Designing a minibinder against a Salinigranum protein

The target is the probable molybdenum cofactor guanylyltransferase from Salinigranum.

Target sequence: MKADTGRAGIVLAGGRSTRFADGDKALAPLGGRPLLTRAVEAVSPVVDEVIVSCRADQRPAFESALAGESVSFVVDPIDGLGPVAGLRTALRETERLTAVVTACDLPLVPSAFLGHLLDRVEQSTTAGVVIRTGGRTQPFPTAVNVRAAAAAATEALDTGGNLRDVVESLAPVVIPERHVAATVGIERLLDVDTRADLARAEEILARGAPRGPADELPPGDGGMRPNSRRS

Starting binder sequence: MSEEEEEEEAKELALKKLKFIRGMILEGVKGGMTDAEAEQIAKKLEQIAEENPQFKEIIIERTKEFMKLVDKDSLIYKLLKKFVEELEQ

A model of the two together, with the target as the first chain:
Amino acid sequence: MKADTGRAGIVLAGGRSTRFADGDKALAPLGGRPLLTRAVEAVSPVVDEVIVSCRADQRPAFESALAGESVSFVVDPIDGLGPVAGLRTALRETERLTAVVTACDLPLVPSAFLGHLLDRVEQSTTAGVVIRTGGRTQPFPTAVNVRAAAAAATEALDTGGNLRDVVESLAPVVIPERHVAATVGIERLLDVDTRADLARAEEILARGAPRGPADELPPGDGGMRPNSRRS
Amino acid sequence: MSEEEEEEEAKELALKKLKFIRGMILEGVKGGMTDAEAEQIAKKLEQIAEENPQFKEIIIERTKEFMKLVDKDSLIYKLLKKFVEELEQ
Repeated sequence: MKADTGRAGIVLAGGRSTRFADGDKALAPLGGRPLLTRAVEAVSPVVDEVIVSCRADQRPAFESALAGESVSFVVDPIDGLGPVAGLRTALRETERLTAVVTACDLPLVPSAFLGHLLDRVEQSTTAGVVIRTGGRTQPFPTAVNVRAAAAAATEALDTGGNLRDVVESLAPVVIPERHVAATVGIERLLDVDTRADLARAEEILARGAPRGPADELPPGDGGMRPNSRRS
Repeated sequence: MSEEEEEEEAKELALKKLKFIRGMILEGVKGGMTDAEAEQIAKKLEQIAEENPQFKEIIIERTKEFMKLVDKDSLIYKLLKKFVEELEQ
């Protein structure tokens, strides 16, 4: 099928380390909305299909939190084979050609940036695109060729590899840190692990979403554009 | 960087990209390869050949191996065969 984009978005939410003291971190509010909901809403505008990977015990609450969203769920194996198995299951669930993969603990990533990663993998003969921040490549967000990444995940499961091993095995295009800083800003890639990180994310959200240079409108000079920054 | 190091790095990358093609085919066969996937595979293979004219013989050899992984009546087989025939010219 020649879908309009041929793109899937995968949100990995099933890890055991996703809990705050009183509940699932994915459901913690940021600006009044769950982290999971923000991750799905970041991905949705740039893909044709959204898949949320979760544990079986998370699914009822996640379905409730995402009731207004068009998403599919895949459930991690009962024995918890780890995040690579969850990724492979999600990759095999879709018939789309490329995917952007992210996590609910990256709630501030702009949709336009995720679309940029997808553009880059589609234009490349390698099988993935990753970013470098803090002097290191990051496993998320990433964009991948779905079938090649599923094959890499299978190989990693056979050898005991982790998510970083999967992504690095794709010979990815690396978006360097200065490019990330210049386009999206490093703050928008804040990884929310603690309550302090969540408070930091609230401060960043209160300042508003960044605009691309092409979408910037001078005050009082013209019509306001919708707050859409895809492309 | 020496010319030998540059050529070895280019060869390693080309071989890795061909490994990605093999993986795409194997996963596609398992999941029921669509025409869009077959066309994507062929397009990326054409791009690999355009990027690496110096490795033409290796690319042909590996593509013939890929043809053995798929049904001779499939779209992917036809596209791979066409690619090999055009590249051998």

All structures and binding outcomes described here are computed predictions, not measurements.

Let's talk about changing the binder's glycine 23 to glutamine. This is predicted to hurt binding badly compared with the starting design. Gly23, in helix 1, only grazes the target's Arg147 and Ala151, and with glutamine there the binder cannot be placed reliably. Glycine lets a helix approach its partner closely, so a long side chain may simply have no room. The starting design remains the running best.

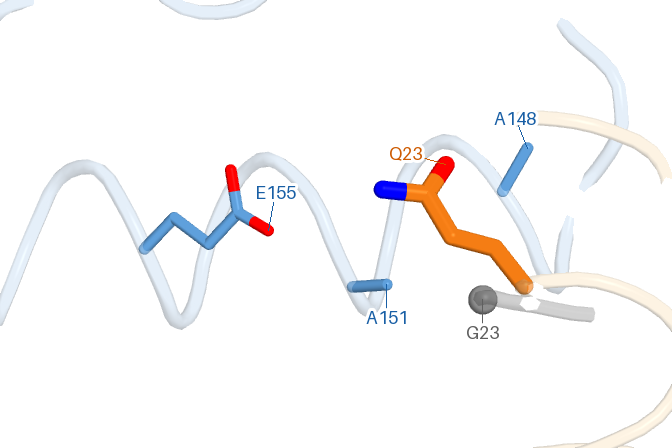
Glycine 23 to glutamine near the target's Ala148, Ala151 and Glu155, with the old residue in gray, the new side chain in orange and target residues in blue. Dashes in these pictures mark polar contacts in a single prediction; only those that persist from model to model count as bonds in the text.

Changing lysine 19 to glutamine is predicted to render the binder less potent. Lys19, in helix 1, forms a salt bridge with the target's Glu155, whereas neutral glutamine finds no lasting partner. The binder's Met24 also loses its packing against target Ala148, as does its Glu27 against target Ala150 and Ala151. A new hydrogen bond from binder Gln47 to the backbone of target Gln123 apparently does not compensate, and lysine stays.

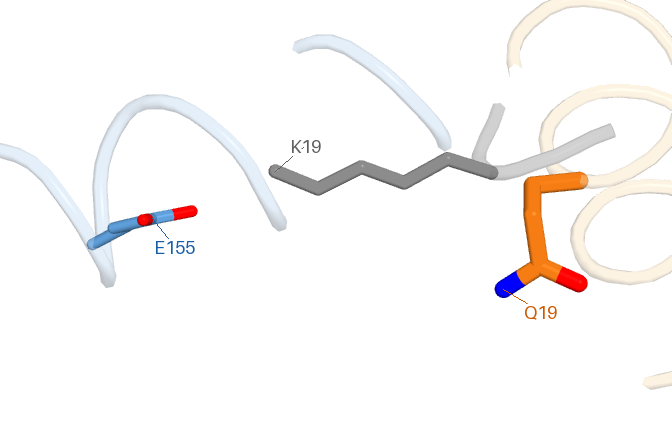
Lysine 19 to glutamine, shown with the target's Glu155.

Here, changing lysine 19 to glutamate lowers predicted binding. The substitution puts a negative charge where a positive one paired with the target's Glu155, and no dependable bound arrangement emerges. Since neutral and acidic replacements both fall short of the running best, the salt bridge itself is probably worth having.

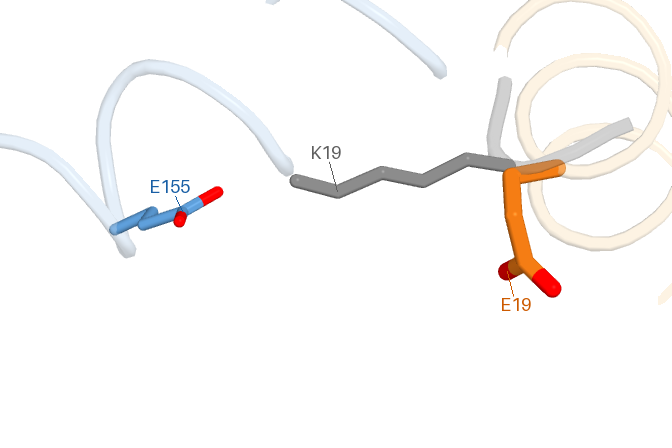
Lysine 19 to glutamate, shown with the target's Glu155.

The design changing lysine 16 to leucine is modelled as strongly affinity-lowering. In the running best, this helix 1 lysine rests against the target's Ala171; with leucine, the binder's position becomes uncertain. Leucine might seem a natural partner for alanine, so that contact alone does not explain the loss. The substitution is dropped.

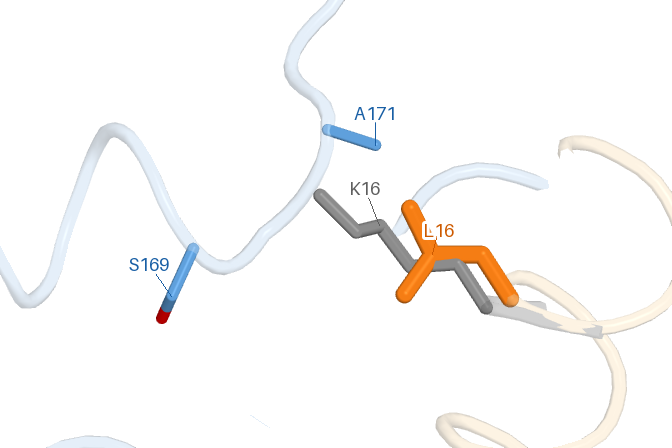
Lysine 16 to leucine beside the target's Ser169 and Ala171.

For glutamate 27 to methionine, predicted affinity is essentially unaltered. Glu27, in helix 1, forms a salt bridge with the target's Arg92 and lies against its Arg147, Ala150 and Ala151. With methionine the binder shifts, and the new side chain meets target Glu95, Leu97, Val146 and Arg147. The binder's Lys19 loses its salt bridge, and its Lys16 and Phe20 leave target Ala171. In exchange, Lys16 hydrogen-bonds to the backbone of target Ser169, Phe20 reaches target Ala148, and binder Met24 reaches target Leu97. Gains and losses seem to cancel, and the running best is unchanged.

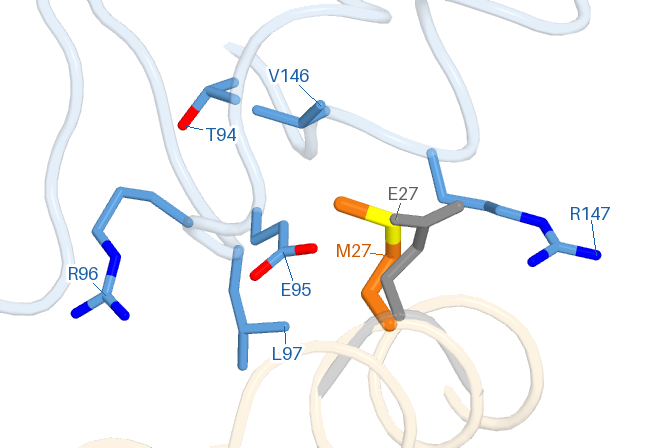
Glutamate 27 to methionine, with the old binder laid onto the new pose, near the target's Glu95, Leu97, Val146 and Arg147.

With lysine 17 changed to alanine, interaction with the target is expected to be strongly disfavoured. Lys17, in helix 1, both hydrogen-bonds to the target's Thr125 and lies against it. The alanine design has no clear placement, plausibly because a methyl group offers neither the reach nor the hydrogen bond donor. Lysine is retained.

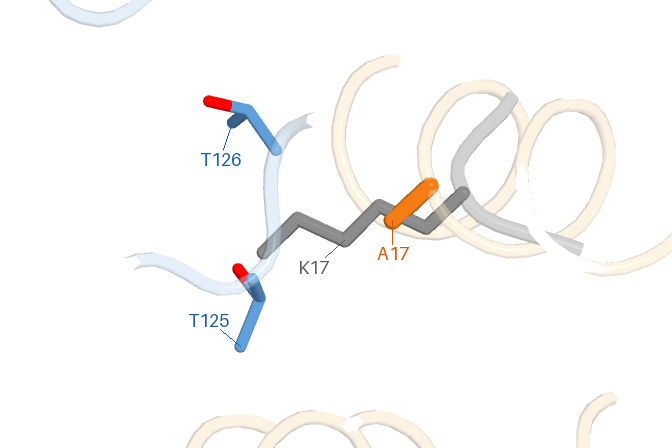
Lysine 17 to alanine beside the target's Thr125 and Thr126.

Now consider glutamine 40 to isoleucine, which is predicted to hurt binding. From helix 2, Gln40 leans on the target's Leu97 and hydrogen-bonds to its Asn145. Isoleucine only brushes target Thr5 and Leu97. The shorter, branched side chain seems to give up a polar bond without earning better packing, and it is not carried forward.

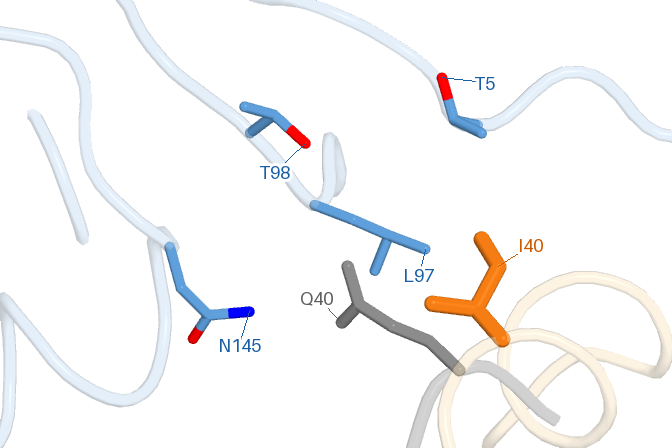
Glutamine 40 to isoleucine among the target's Thr5, Leu97, Thr98 and Asn145.

Changing phenylalanine 20 to asparagine is predicted to render the binder far more potent. Phe20, in helix 1, spreads across the target's Thr126, Ala127, Ser169, Leu170 and Ala171, while asparagine touches just Ala127 and Leu170. More contact is therefore not always better. A compact, neutral amide may suit this spot, where loop backbone can offer polar partners, better than a bulky ring does. This design becomes the running best, and Asn20 is carried forward.

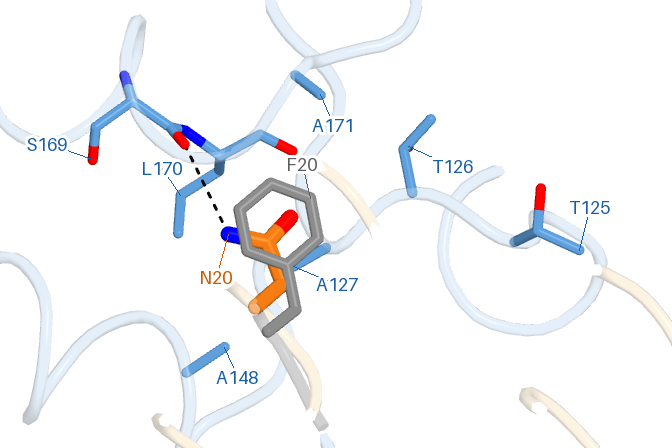
Phenylalanine 20 to asparagine among the target's Thr126, Ala127, Ser169, Leu170 and Ala171.

Here, changing lysine 17 to leucine lowers predicted binding relative to the new running best. Leucine settles against the target's Thr126, giving up lysine's hydrogen bond and packing with target Thr125. The binder's Glu51 also lets go of Thr125, although its Lys44 gains a hydrogen bond to the Thr126 backbone. Together with the alanine design, this suggests that position 17 needs a polar tip as well as length, so lysine stays.

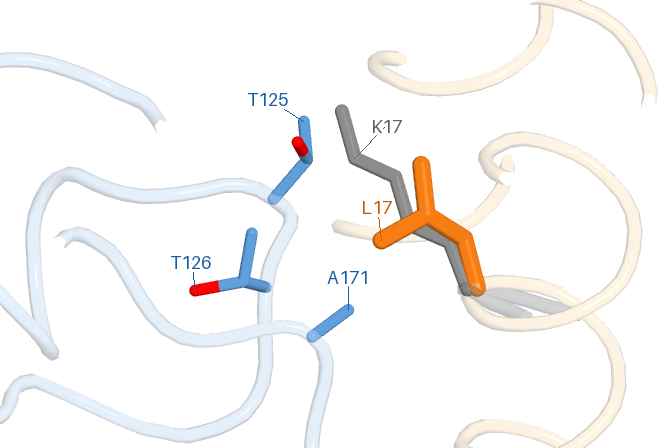
Lysine 17 to leucine near the target's Thr125, Thr126 and Ala171.

A design combining lysine 16 to isoleucine, lysine 19 to glutamate and lysine 44 to arginine is modelled as strongly affinity-lowering. In the running best, the helix 1 lysines meet the target's Ala171 and Glu155, and Lys44 in helix 2 hydrogen-bonds to the backbone of target Ser124. The altered binder finds no convincing placement and is set aside. Glutamate 19 was already unfavourable alone in the starting design, but the share of each substitution here cannot be separated.

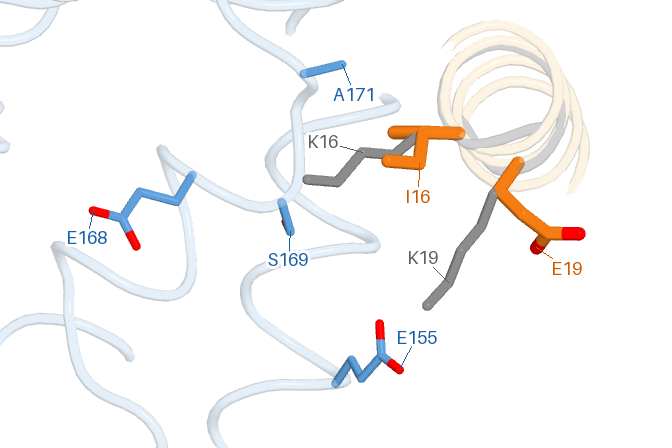
Lysine 16 to isoleucine and lysine 19 to glutamate, laid onto the earlier design's pose, with the target's Glu155, Glu168, Ser169 and Ala171.

For asparagine 20 to methionine, predicted affinity is severely compromised. Methionine keeps the contacts with the target's Ala127 and Leu170 and adds its Thr126, whose backbone also gains a hydrogen bond from binder Lys44. These contacts do not account for the loss. The result does echo phenylalanine, however, supporting the inference that large nonpolar side chains suit this position poorly. Asparagine is kept.

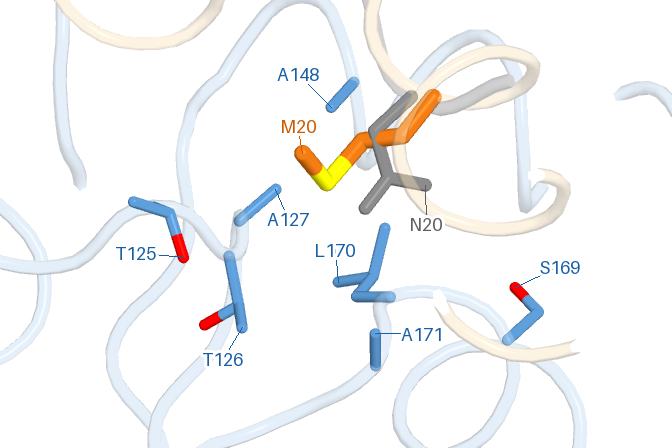
Asparagine 20 to methionine beside the target's Thr126, Ala127 and Leu170.

With asparagine 20 changed to aspartate, isoleucine 48 to phenylalanine and glutamate 51 to lysine, interaction is expected to be strongly disfavoured. In the running best, Asn20 touches the target's Ala127 and Leu170, while Ile48 and Glu51 of helix 2 both meet target Thr125, Glu51 with a hydrogen bond. The new design has no trustworthy bound structure and is discarded. A poorly accommodated charge at 20, crowding at 48 or the reversed charge at 51 could each contribute, but none is tested alone.

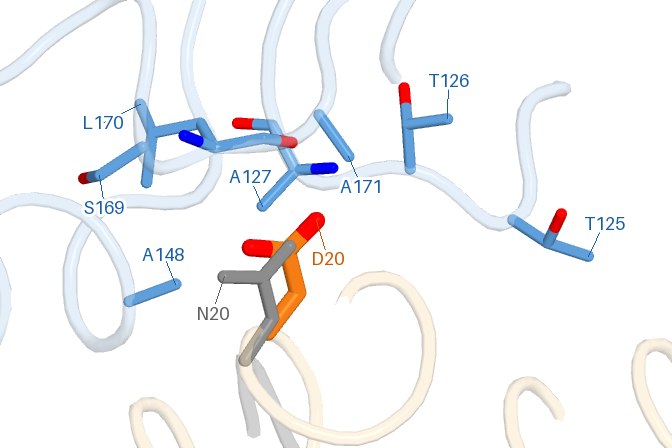
Asparagine 20 to aspartate, laid onto the earlier design's pose, near the target's Thr126, Ala127 and Leu170.

Let's talk about methionine 1 to glutamine, glycine 31 to phenylalanine and glutamine 47 to methionine, made together. They are predicted to help binding. Position 1, in a loop, has no lasting target contact either way. In helix 1, Gly31 only skims the target's Arg147, whereas Phe31 lies against its Arg92, and aromatic rings often pair well with arginine. In helix 2, Met47 keeps glutamine's contact with target Thr125 and adds Ser124. The backbone of binder Gly32 also gains a hydrogen bond to target Arg147, and binder Lys44 gains bonds to the backbone of target Val121 and Thr126. No single substitution can take the credit, and all three enter the new running best.

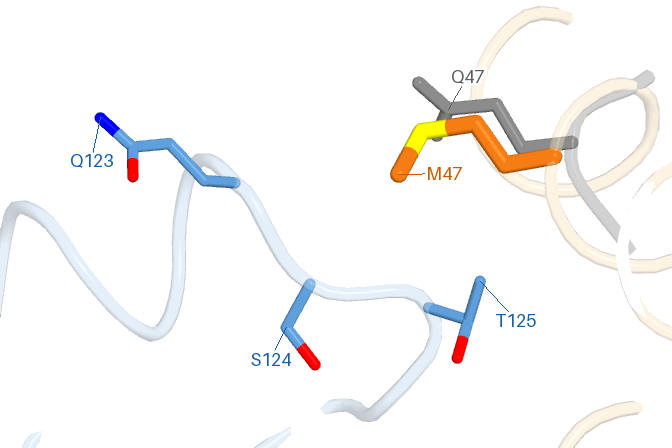
Glutamine 47 to methionine beside the target's Gln123, Ser124 and Thr125.

Changing phenylalanine 31 to aspartate is predicted to render the binder less potent. Aspartate replaces the ring's packing against target Arg92 with salt bridges to both Arg92 and Arg147, and also rests on the latter. The binder's Lys30 no longer sits near the like charge of Arg92, while its Gly32 loses the hydrogen bond to Arg147. The charges look attractive, but exposed salt bridges compete with water and may be worth less than the aromatic contact. Phenylalanine stays.

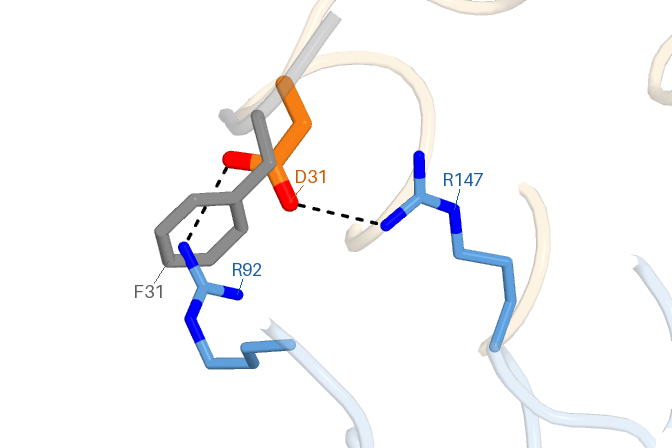
Phenylalanine 31 to aspartate, shown with the target's Arg92 and Arg147.

Here, changing glycine 28 to alanine keeps predicted binding about steady. Gly28, in helix 1, scarcely reaches the target's Arg147. Alanine's methyl group makes firmer contact, but the backbone of binder Gly32 loses its hydrogen bond to that same arginine. The trade appears roughly even, and the running best keeps glycine.

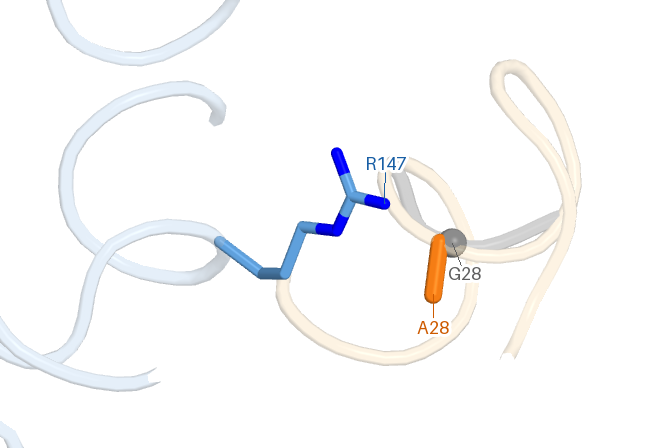
Glycine 28 to alanine beside the target's Arg147.

The best design overall carries methionine 1 to glutamine, phenylalanine 20 to asparagine, glycine 31 to phenylalanine and glutamine 47 to methionine. It is predicted to bind far better than the starting design, and its interface is modelled with confidence. In this complex, binder Asn20 also hydrogen-bonds to the backbone of target Leu170, which may help explain the preference for an amide there.

Final binder sequence: QSEEEEEEEAKELALKKLKNIRGMILEGVKFGMTDAEAEQIAKKLEMIAEENPQFKEIIIERTKEFMKLVDKDSLIYKLLKKFVEELEQ

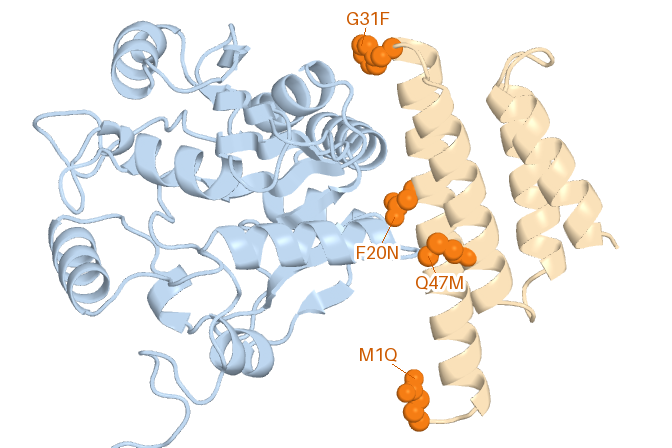
The whole final complex, with the target in pale blue, the binder in pale orange and the side chains that differ from the start as orange spheres.

Against this target, the predictions most clearly favour a small, neutral, polar side chain at binder position 20, with asparagine well ahead of phenylalanine or methionine. Around it in helix 1, they favour lysines at 16, 17 and 19, facing the target's Ala171, Thr125 and Glu155 respectively, and glycine at 23. At 31, an aromatic ring against target Arg92 fares better than aspartate, while 27 tolerates methionine and 28 tolerates alanine without gain.

In helix 2, the predictions favour glutamine at 40, where it can hydrogen-bond to target Asn145. The best design also lines the target's loop around Thr125 with binder Lys44, Met47, Ile48 and Glu51, and meets target Arg147 with binder Glu37 and, from helix 1, Met24, though none of these is tested alone. The changes to avoid, by these predictions, are adding bulk at 20 or 23, removing the positive charge at 19, and replacing the long polar side chains at 16, 17 or 40 with nonpolar ones.